Client: The target is a DUF1842 domain-containing protein from Planctomycetia: MIKDLEKLLTGAKMTGQFTVTGKADKPPAKEEYTITLAQKIPEGDLWLIKANIKYGNTDKTFPIPLEIKWAGDTPVITLTNLSIPGLGTFSSRVVIYEGRYAGTWQHDKVGGHLFGTIERAEDSKKEEKK

The starting antibody Fv, numbered sequentially along each chain, is: VH: QVQLQQSDAELVKPGASVKISCKASGYTFDAVATHWAKQKPEQGLEWIGYIDQKNGETKYNEKFKGKATLTADKSSSTAYMQLNSLTSEDSAVYFCKRFMERHWGQGTTLTVSS VL: DIQMTQSPASLSVSVGETVTITCRASENVKGLLAWYQQKQGKSPQLLVYATNYLADGVPSRFSGSGSGTQYSLKINSLQSEDFGSYYCQHFYTLPFTFGGGTRLEIK

Modelled complex:
Amino acid sequence: MIKDLEKLLTGAKMTGQFTVTGKADKPPAKEEYTITLAQKIPEGDLWLIKANIKYGNTDKTFPIPLEIKWAGDTPVITLTNLSIPGLGTFSSRVVIYEGRYAGTWQHDKVGGHLFGTIERAEDSKKEEKK
Amino acid sequence: QVQLQQSDAELVKPGASVKISCKASGYTFDAVATHWAKQKPEQGLEWIGYIDQKNGETKYNEKFKGKATLTADKSSSTAYMQLNSLTSEDSAVYFCKRFMERHWGQGTTLTVSS
Amino acid sequence: DIQMTQSPASLSVSVGETVTITCRASENVKGLLAWYQQKQGKSPQLLVYATNYLADGVPSRFSGSGSGTQYSLKINSLQSEDFGSYYCQHFYTLPFTFGGGTRLEIK
């Protein structure tokens, strides 16, 4: 399971939407993450996720330490109160199953839901060859 | 900003035990464990082990099994390392640190002297 | 255990020079490698984690690189505050061993 999840996420593109709690009259906003590295750390449930995040004019890769818990064969990304200097404090719970993700996000006092699809690196490489 | 504050230097006799503390302040990212390292004067670093403060999980470098015991008190954000059956080989500076944290604890000097 | 071999063991250089310190692992550590700086009489501080990511507050003249079993720390335009000891450490398998260190001295 762990090695399969490393292979699934490394190089994967996560494309989807997020909502903001209390803003039900607004449509969900788009989001995109590219995971450049997903690596299990031999320390409890700890993983290092390097995510490339594009927002505005910024195209940066952020190294994120987080836990991944397992509900049977189903991984759940678990991030609790990660403080990033200059950006605030983040929490999240995200289920990954059958090429989709869904969960919650919290950034300081603001939060919501996020959901979308996962494109594997292997699938992207096959399409490039075409 | 996270700070790791260690307990004061110890001077102890051979055969005794000592308990070194490492208190975290500044934020509460509980997903990372507290690691411990040993450094003798003018020598390199040895990794001793870690404790996950969230659930009490410990892992040890085999060299330190039976010598070191790692515990934590989640309510006070403090990790502890007890060193047993002390000999002069245990005289060193001991550091605590956390994964991806820039600053280590300031170090606790242990001197084992007859 | 994975053995970490640093080279050189010591190095004398002038301010303004570019320095490269290397760390060789006895097994592939998959990029799970950190670099630390320890100034005389102080505790170590993290410089670089996961091969090439600078810790907050580390000057951009520091950079890390490598993969597999070979990793490097590079210091461009060495400053007087950069001398001290440098250590690598891997986080791939237990135990998380350190390299033997590199002592960087001003000429």

Consultant: All structures and binding effects here are computed predictions, with no measurements behind them.

Client: What happens with H:M100W in the heavy chain and L:Y53E in the light chain?

Consultant: Predicted affinity decreases, so the starting design remains the current lead. In CDR-H3, H:Trp100 keeps methionine's contact with target Pro65 and adds Ile41 and Leu48. In CDR-L2, L:Glu53 still lies against target Pro63 and gains a salt bridge to Lys50. These apparent gains leave the decline unexplained.

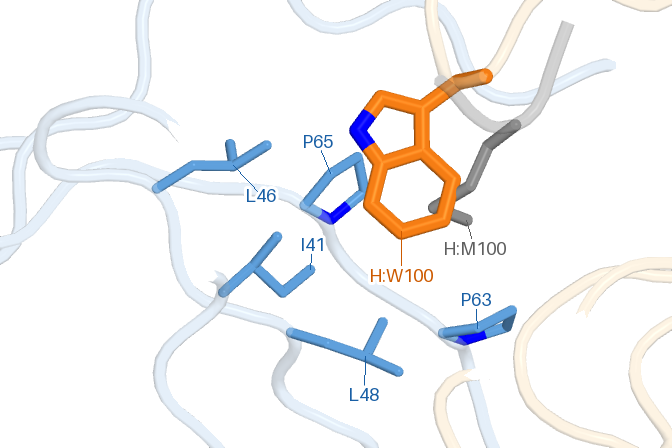
H:M100W near target Ile41, Leu48 and Pro65, with the old side chain gray, the new one orange and target residues blue. Dashes in these pictures mark polar contacts in a single prediction; the text goes by what most predictions agree on, which may be fewer bonds.

Client: How about H:F29S with L:F91Y?

Consultant: This mutant scores about level with the current lead and is not kept. In CDR-H1, H:Ser29 gives up phenylalanine's packing against target Pro65 and Leu82. In CDR-L3, L:Tyr91 hydrogen-bonds to target Gln39 and rests on Ile41. The whole pose shifts, so gains and losses may be cancelling.

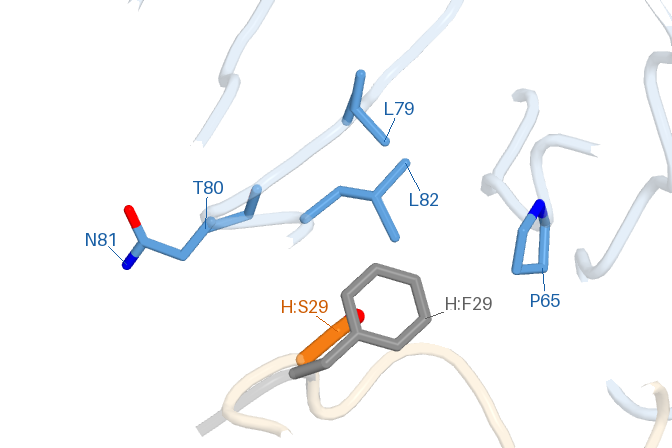
H:F29S beside target Pro65, Asn81 and Leu82.

Client: And L:F91Y alone?

Consultant: It scores below the current lead. Here tyrosine only grazes target Ile41 and Pro42, as phenylalanine does, and L:Ala50 loses its backbone hydrogen bond to target Lys50. The previous mutant's bond to target Gln39 seems to depend on the shifted pose.

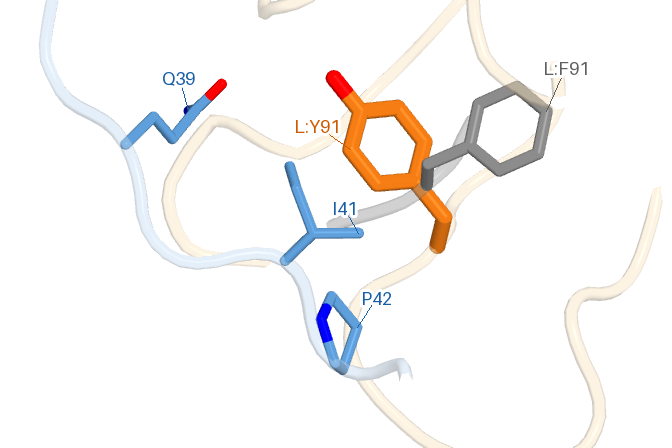
L:F91Y with target Gln39, Ile41 and Pro42.

Client: What do H:F29Y and H:M100F do together?

Consultant: Predicted affinity increases, making this the current lead. H:Tyr29 retains target Pro65 and Leu82, extends over Leu79, Thr80 and Asn81, and hydrogen-bonds to the Pro65 backbone. Tyrosine plausibly suits this patch because its ring covers nonpolar side chains while its hydroxyl meets a polar main-chain group. Nearby, H:Tyr27 gains a bond to the backbone of target Ser83. H:Phe100 touches target Pro65 just as methionine does, though neither substitution can take sole credit.

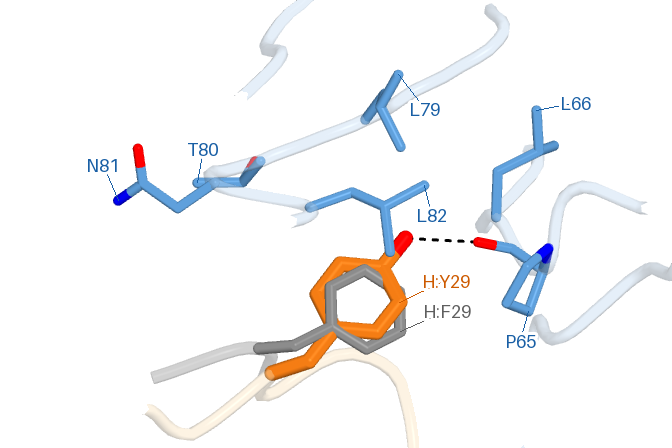
H:F29Y among target Pro65, Leu79, Thr80, Asn81 and Leu82.

Client: What about H:A31T with H:V32S, both in CDR-H1?

Consultant: The pair scores below the current lead. H:Thr31 adds target Leu66 to alanine's contact with Glu67, but H:Ser32 loses valine's packing on target Leu46 and merely brushes Glu43. The cost could come from that lost hydrophobic contact, from the bulkier threonine, or both.

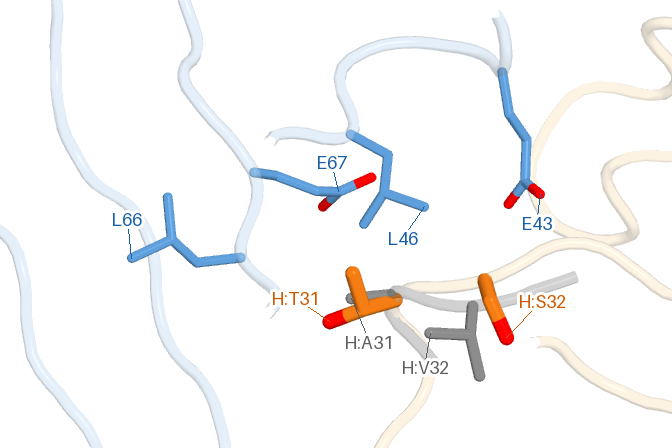
H:A31T and H:V32S near target Glu43, Leu46, Leu66 and Glu67.

Client: How do H:Y29W and L:Y49W fare?

Consultant: Predicted affinity is essentially unchanged, and the current lead stays. H:Trp29 covers target Leu46, Pro65 and Leu82, but lacks tyrosine's backbone bond and its reach across Leu79 to Asn81. In the framework, L:Trp49 adds target Leu48 and Pro65 to the existing Pro63 contact. That broader nonpolar coverage may offset the loss.

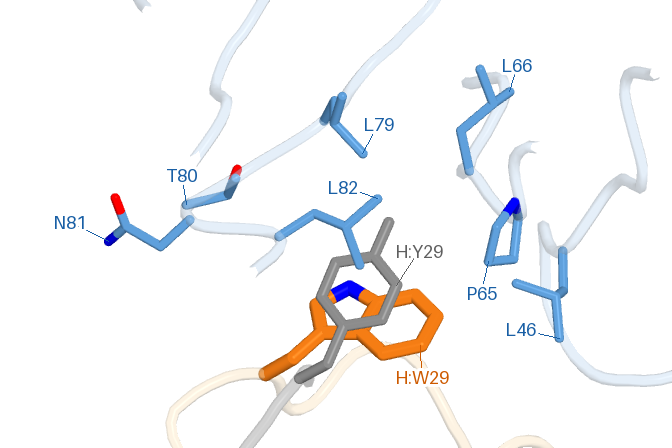
H:Y29W with target Leu46, Pro65 and Leu79 through Leu82.

Client: And H:A33R with L:F96A?

Consultant: They score much like the current lead, and neither is carried forward. In CDR-H1, H:Arg33 preserves alanine's contacts with target Glu43 and forms a salt bridge to Glu67, but H:Lys54 loses its own bridge to that glutamate. Meanwhile, L:Ala96 in CDR-L3 gives up the ring's contact with target Pro42. The arginine appears simply to replace one charge pair with another.

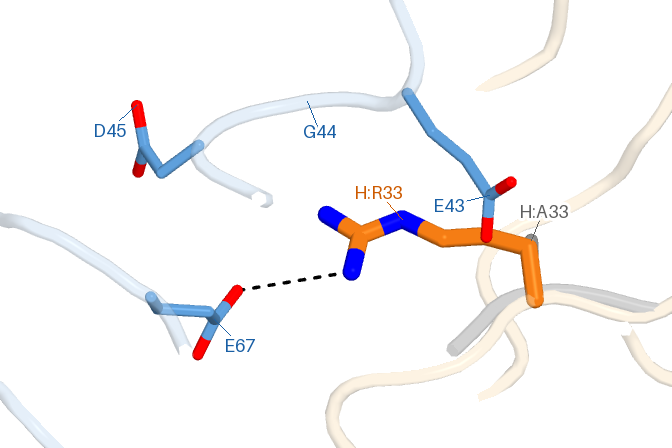
H:A33R beside target Glu43 and Glu67.

Client: What does H:Y29Q do?

Consultant: Predicted affinity decreases sharply. Glutamine hardly reaches target Thr80 and Asn81, and both the ring's packing and the bond to the Pro65 backbone disappear. H:Tyr27 also loses its hold on target Asn81 and Ser83. Since glutamine can form hydrogen bonds too, this suggests that a polar group without the aromatic ring is insufficient here.

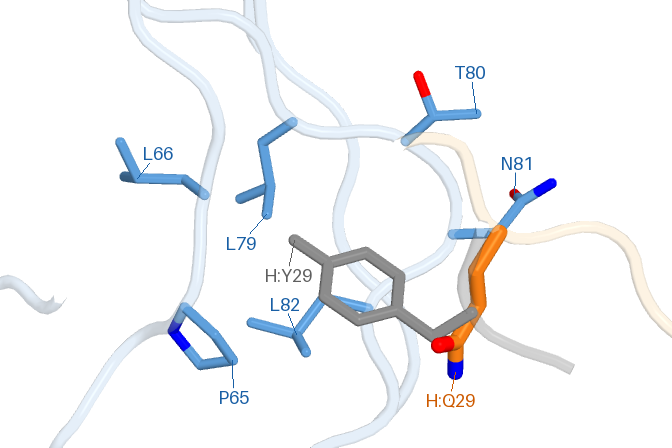
H:Y29Q near target Pro65, Thr80, Asn81 and Leu82.

Client: What about L:G31I in CDR-L1?

Consultant: Predicted affinity holds about steady, so glycine stays. Isoleucine reaches target Leu37 and Lys50, where glycine has no persistent contact. The added packing brings no clear benefit, and the contacts do not show why.

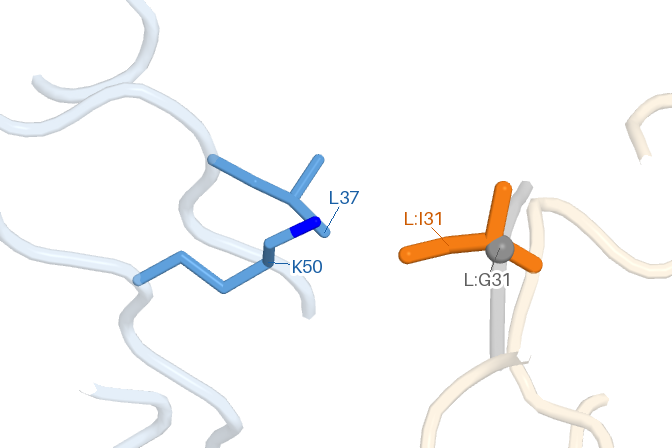
L:G31I alongside target Leu37 and Lys50.

Client: And H:K54R in CDR-H2?

Consultant: This mutant scores above the current lead and replaces it. Both lysine and arginine form a salt bridge with target Glu67, so the partner is unchanged. Arginine's flat guanidinium group can engage both oxygens of a carboxylate, which may give a better fit, though that is an inference.

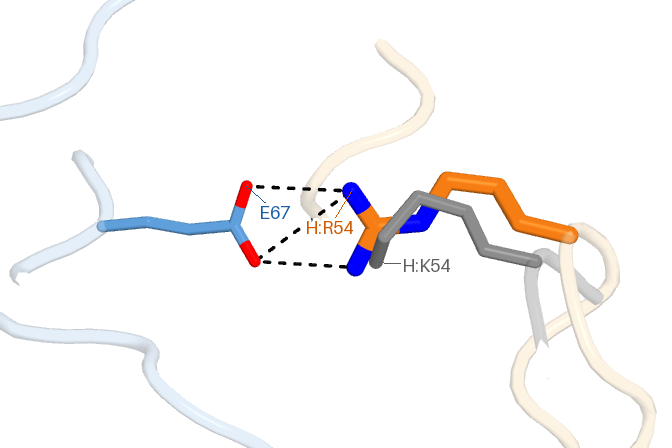
H:K54R opposite target Glu67.

Client: How does H:A31V compare?

Consultant: It scores below the current lead. Valine touches target Glu67 as alanine does, while H:Tyr29 loses contact with target Leu79. A branched side chain may crowd this part of CDR-H1 and disturb the tyrosine, which would also fit the earlier decline with threonine here.

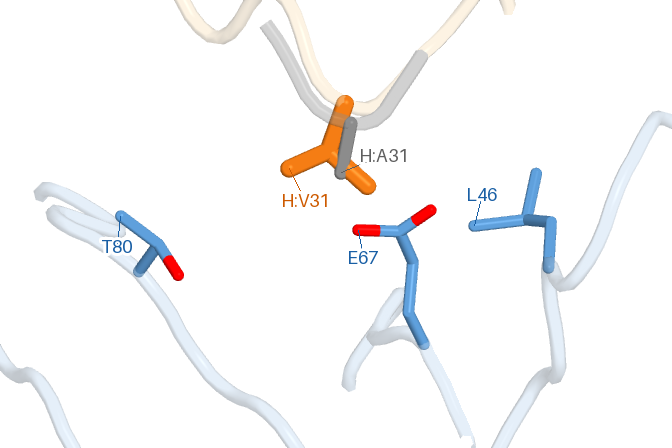
H:A31V with target Leu46, Glu67 and Thr80.

Client: What comes of H:Y27R with H:F99L?

Consultant: There is little change in predicted affinity, and the current lead stands. In CDR-H1, H:Arg27 hydrogen-bonds to target Ser83, replacing tyrosine's packing there and its bonds to the Asn81 and Ser83 backbone. In CDR-H3, H:Leu99 only skims target Ile41, Glu43 and Leu46, like the phenylalanine before it. Both positions seem fairly tolerant, at least in this combination.

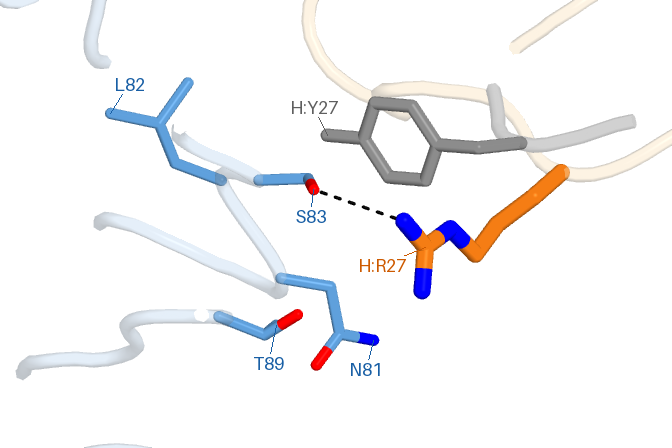
H:Y27R near target Asn81, Leu82 and Ser83.

Client: What about H:Y29F with H:A31T?

Consultant: That mutant scores far below the current lead. Without the hydroxyl, H:Phe29 still meets target Pro65 and Leu82, but loses the backbone bond and the contacts with Leu79 and Asn81. H:Tyr27 also parts from target Asn81 and Ser83, while H:Thr31 keeps alanine's contact with target Glu67. The missing hydroxyl is a likely cause, but threonine may share the blame.

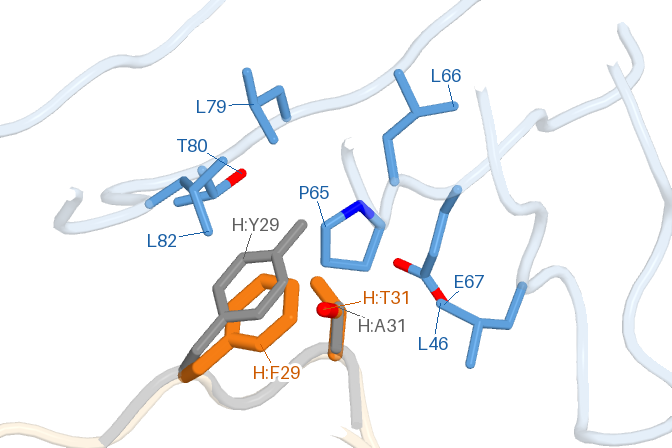
H:Y29F and H:A31T among target Pro65, Glu67, Leu79 and Leu82.

Client: And H:D30T with L:N52D?

Consultant: Predicted affinity increases, and both substitutions join the current lead. In CDR-H1, H:Thr30 settles against target Pro65, whereas aspartate has no stable contact. In CDR-L2, L:Asp52 turns asparagine's hydrogen bond with target Lys50 into a salt bridge, and L:Ala50 gains contact with target Leu48. Better proline coverage, charge pairing or both may be responsible. The gain comes even though H:Tyr27 lets go of target Asn81 and Ser83.

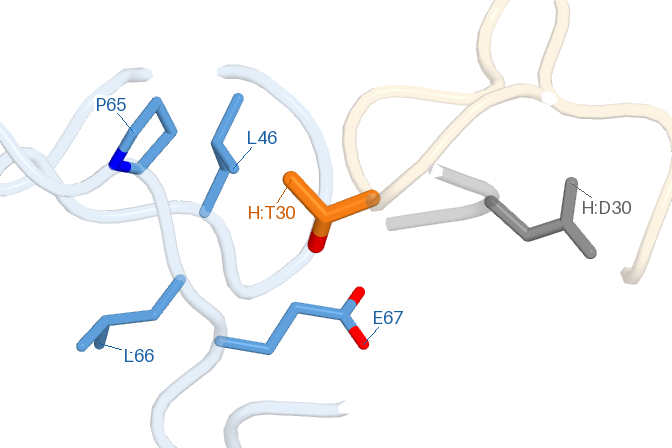
H:D30T beside target Leu46, Pro65 and Glu67.

Client: How do L:T51I and L:L94G fare?

Consultant: A large decrease in predicted affinity follows, so neither is kept. In CDR-L3, L:Gly94 loses leucine's packing on target Pro42, and in CDR-L2, L:Ile51 loses threonine's faint contact with target Lys50. H:Thr30, L:Ala50 and L:Phe91 also lose packing, although H:Tyr27 and H:Ala31 regain some. Glycine may both remove a hydrophobic support and loosen its loop, but its effect cannot be separated from the isoleucine's.

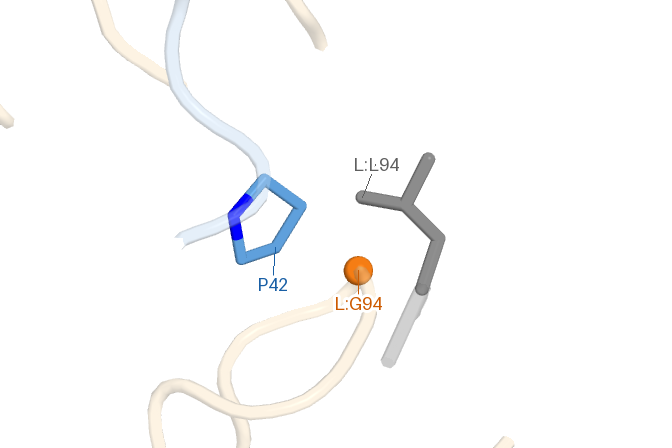
L:L94G next to target Pro42.

Client: Which design is best overall?

Consultant: The one carrying H:F29Y, H:D30T, H:K54R, H:M100F and L:N52D. It scores far above the start, and its interface is predicted with confidence. Its sequence is: VH: QVQLQQSDAELVKPGASVKISCKASGYTYTAVATHWAKQKPEQGLEWIGYIDQRNGETKYNEKFKGKATLTADKSSSTAYMQLNSLTSEDSAVYFCKRFFERHWGQGTTLTVSS VL: DIQMTQSPASLSVSVGETVTITCRASENVKGLLAWYQQKQGKSPQLLVYATDYLADGVPSRFSGSGSGTQYSLKINSLQSEDFGSYYCQHFYTLPFTFGGGTRLEIK

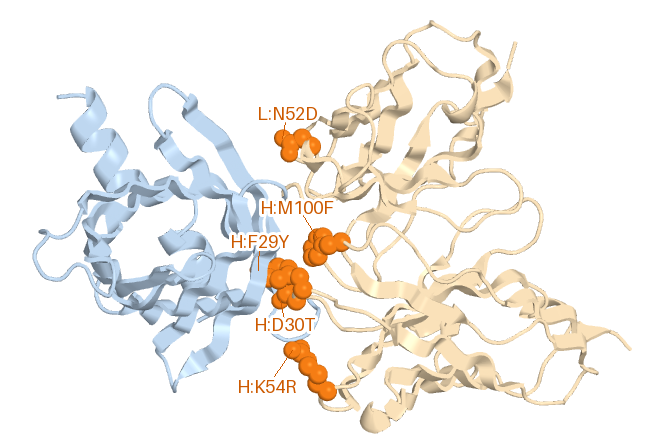
The whole final complex, with the target pale blue, the binder pale orange and the side chains that differ from the start as orange spheres.

Client: What does this target want from a binder?

Consultant: The predictions favor covering the nonpolar patch around target Pro65 and pairing with the charges nearby. H:Tyr29 is central, laying its ring across target Pro65 and Leu79 to Leu82 while bonding to the backbone. H:Thr30 and H:Phe100 flank the same proline, though each arrives with a second substitution.

For the charges, they favor H:Arg54 over lysine opposite target Glu67, the only gain traced to a single substitution, and probably an acid, L:Asp52, opposite target Lys50. The best design also retains H:His35 bonded to target Glu43, L:Tyr49 and L:Tyr53 on target Pro63, and the hydrophobic L:Leu94 and L:Phe96 on target Pro42.

They disfavor replacing H:Tyr29 with a flexible polar residue, exchanging the small H:Ala31 for a branched one, making L:F91Y alone, and combining L:L94G with L:T51I. Extra contacts by themselves are a poor guide, since bulkier side chains often touch more of this target without raising predicted affinity.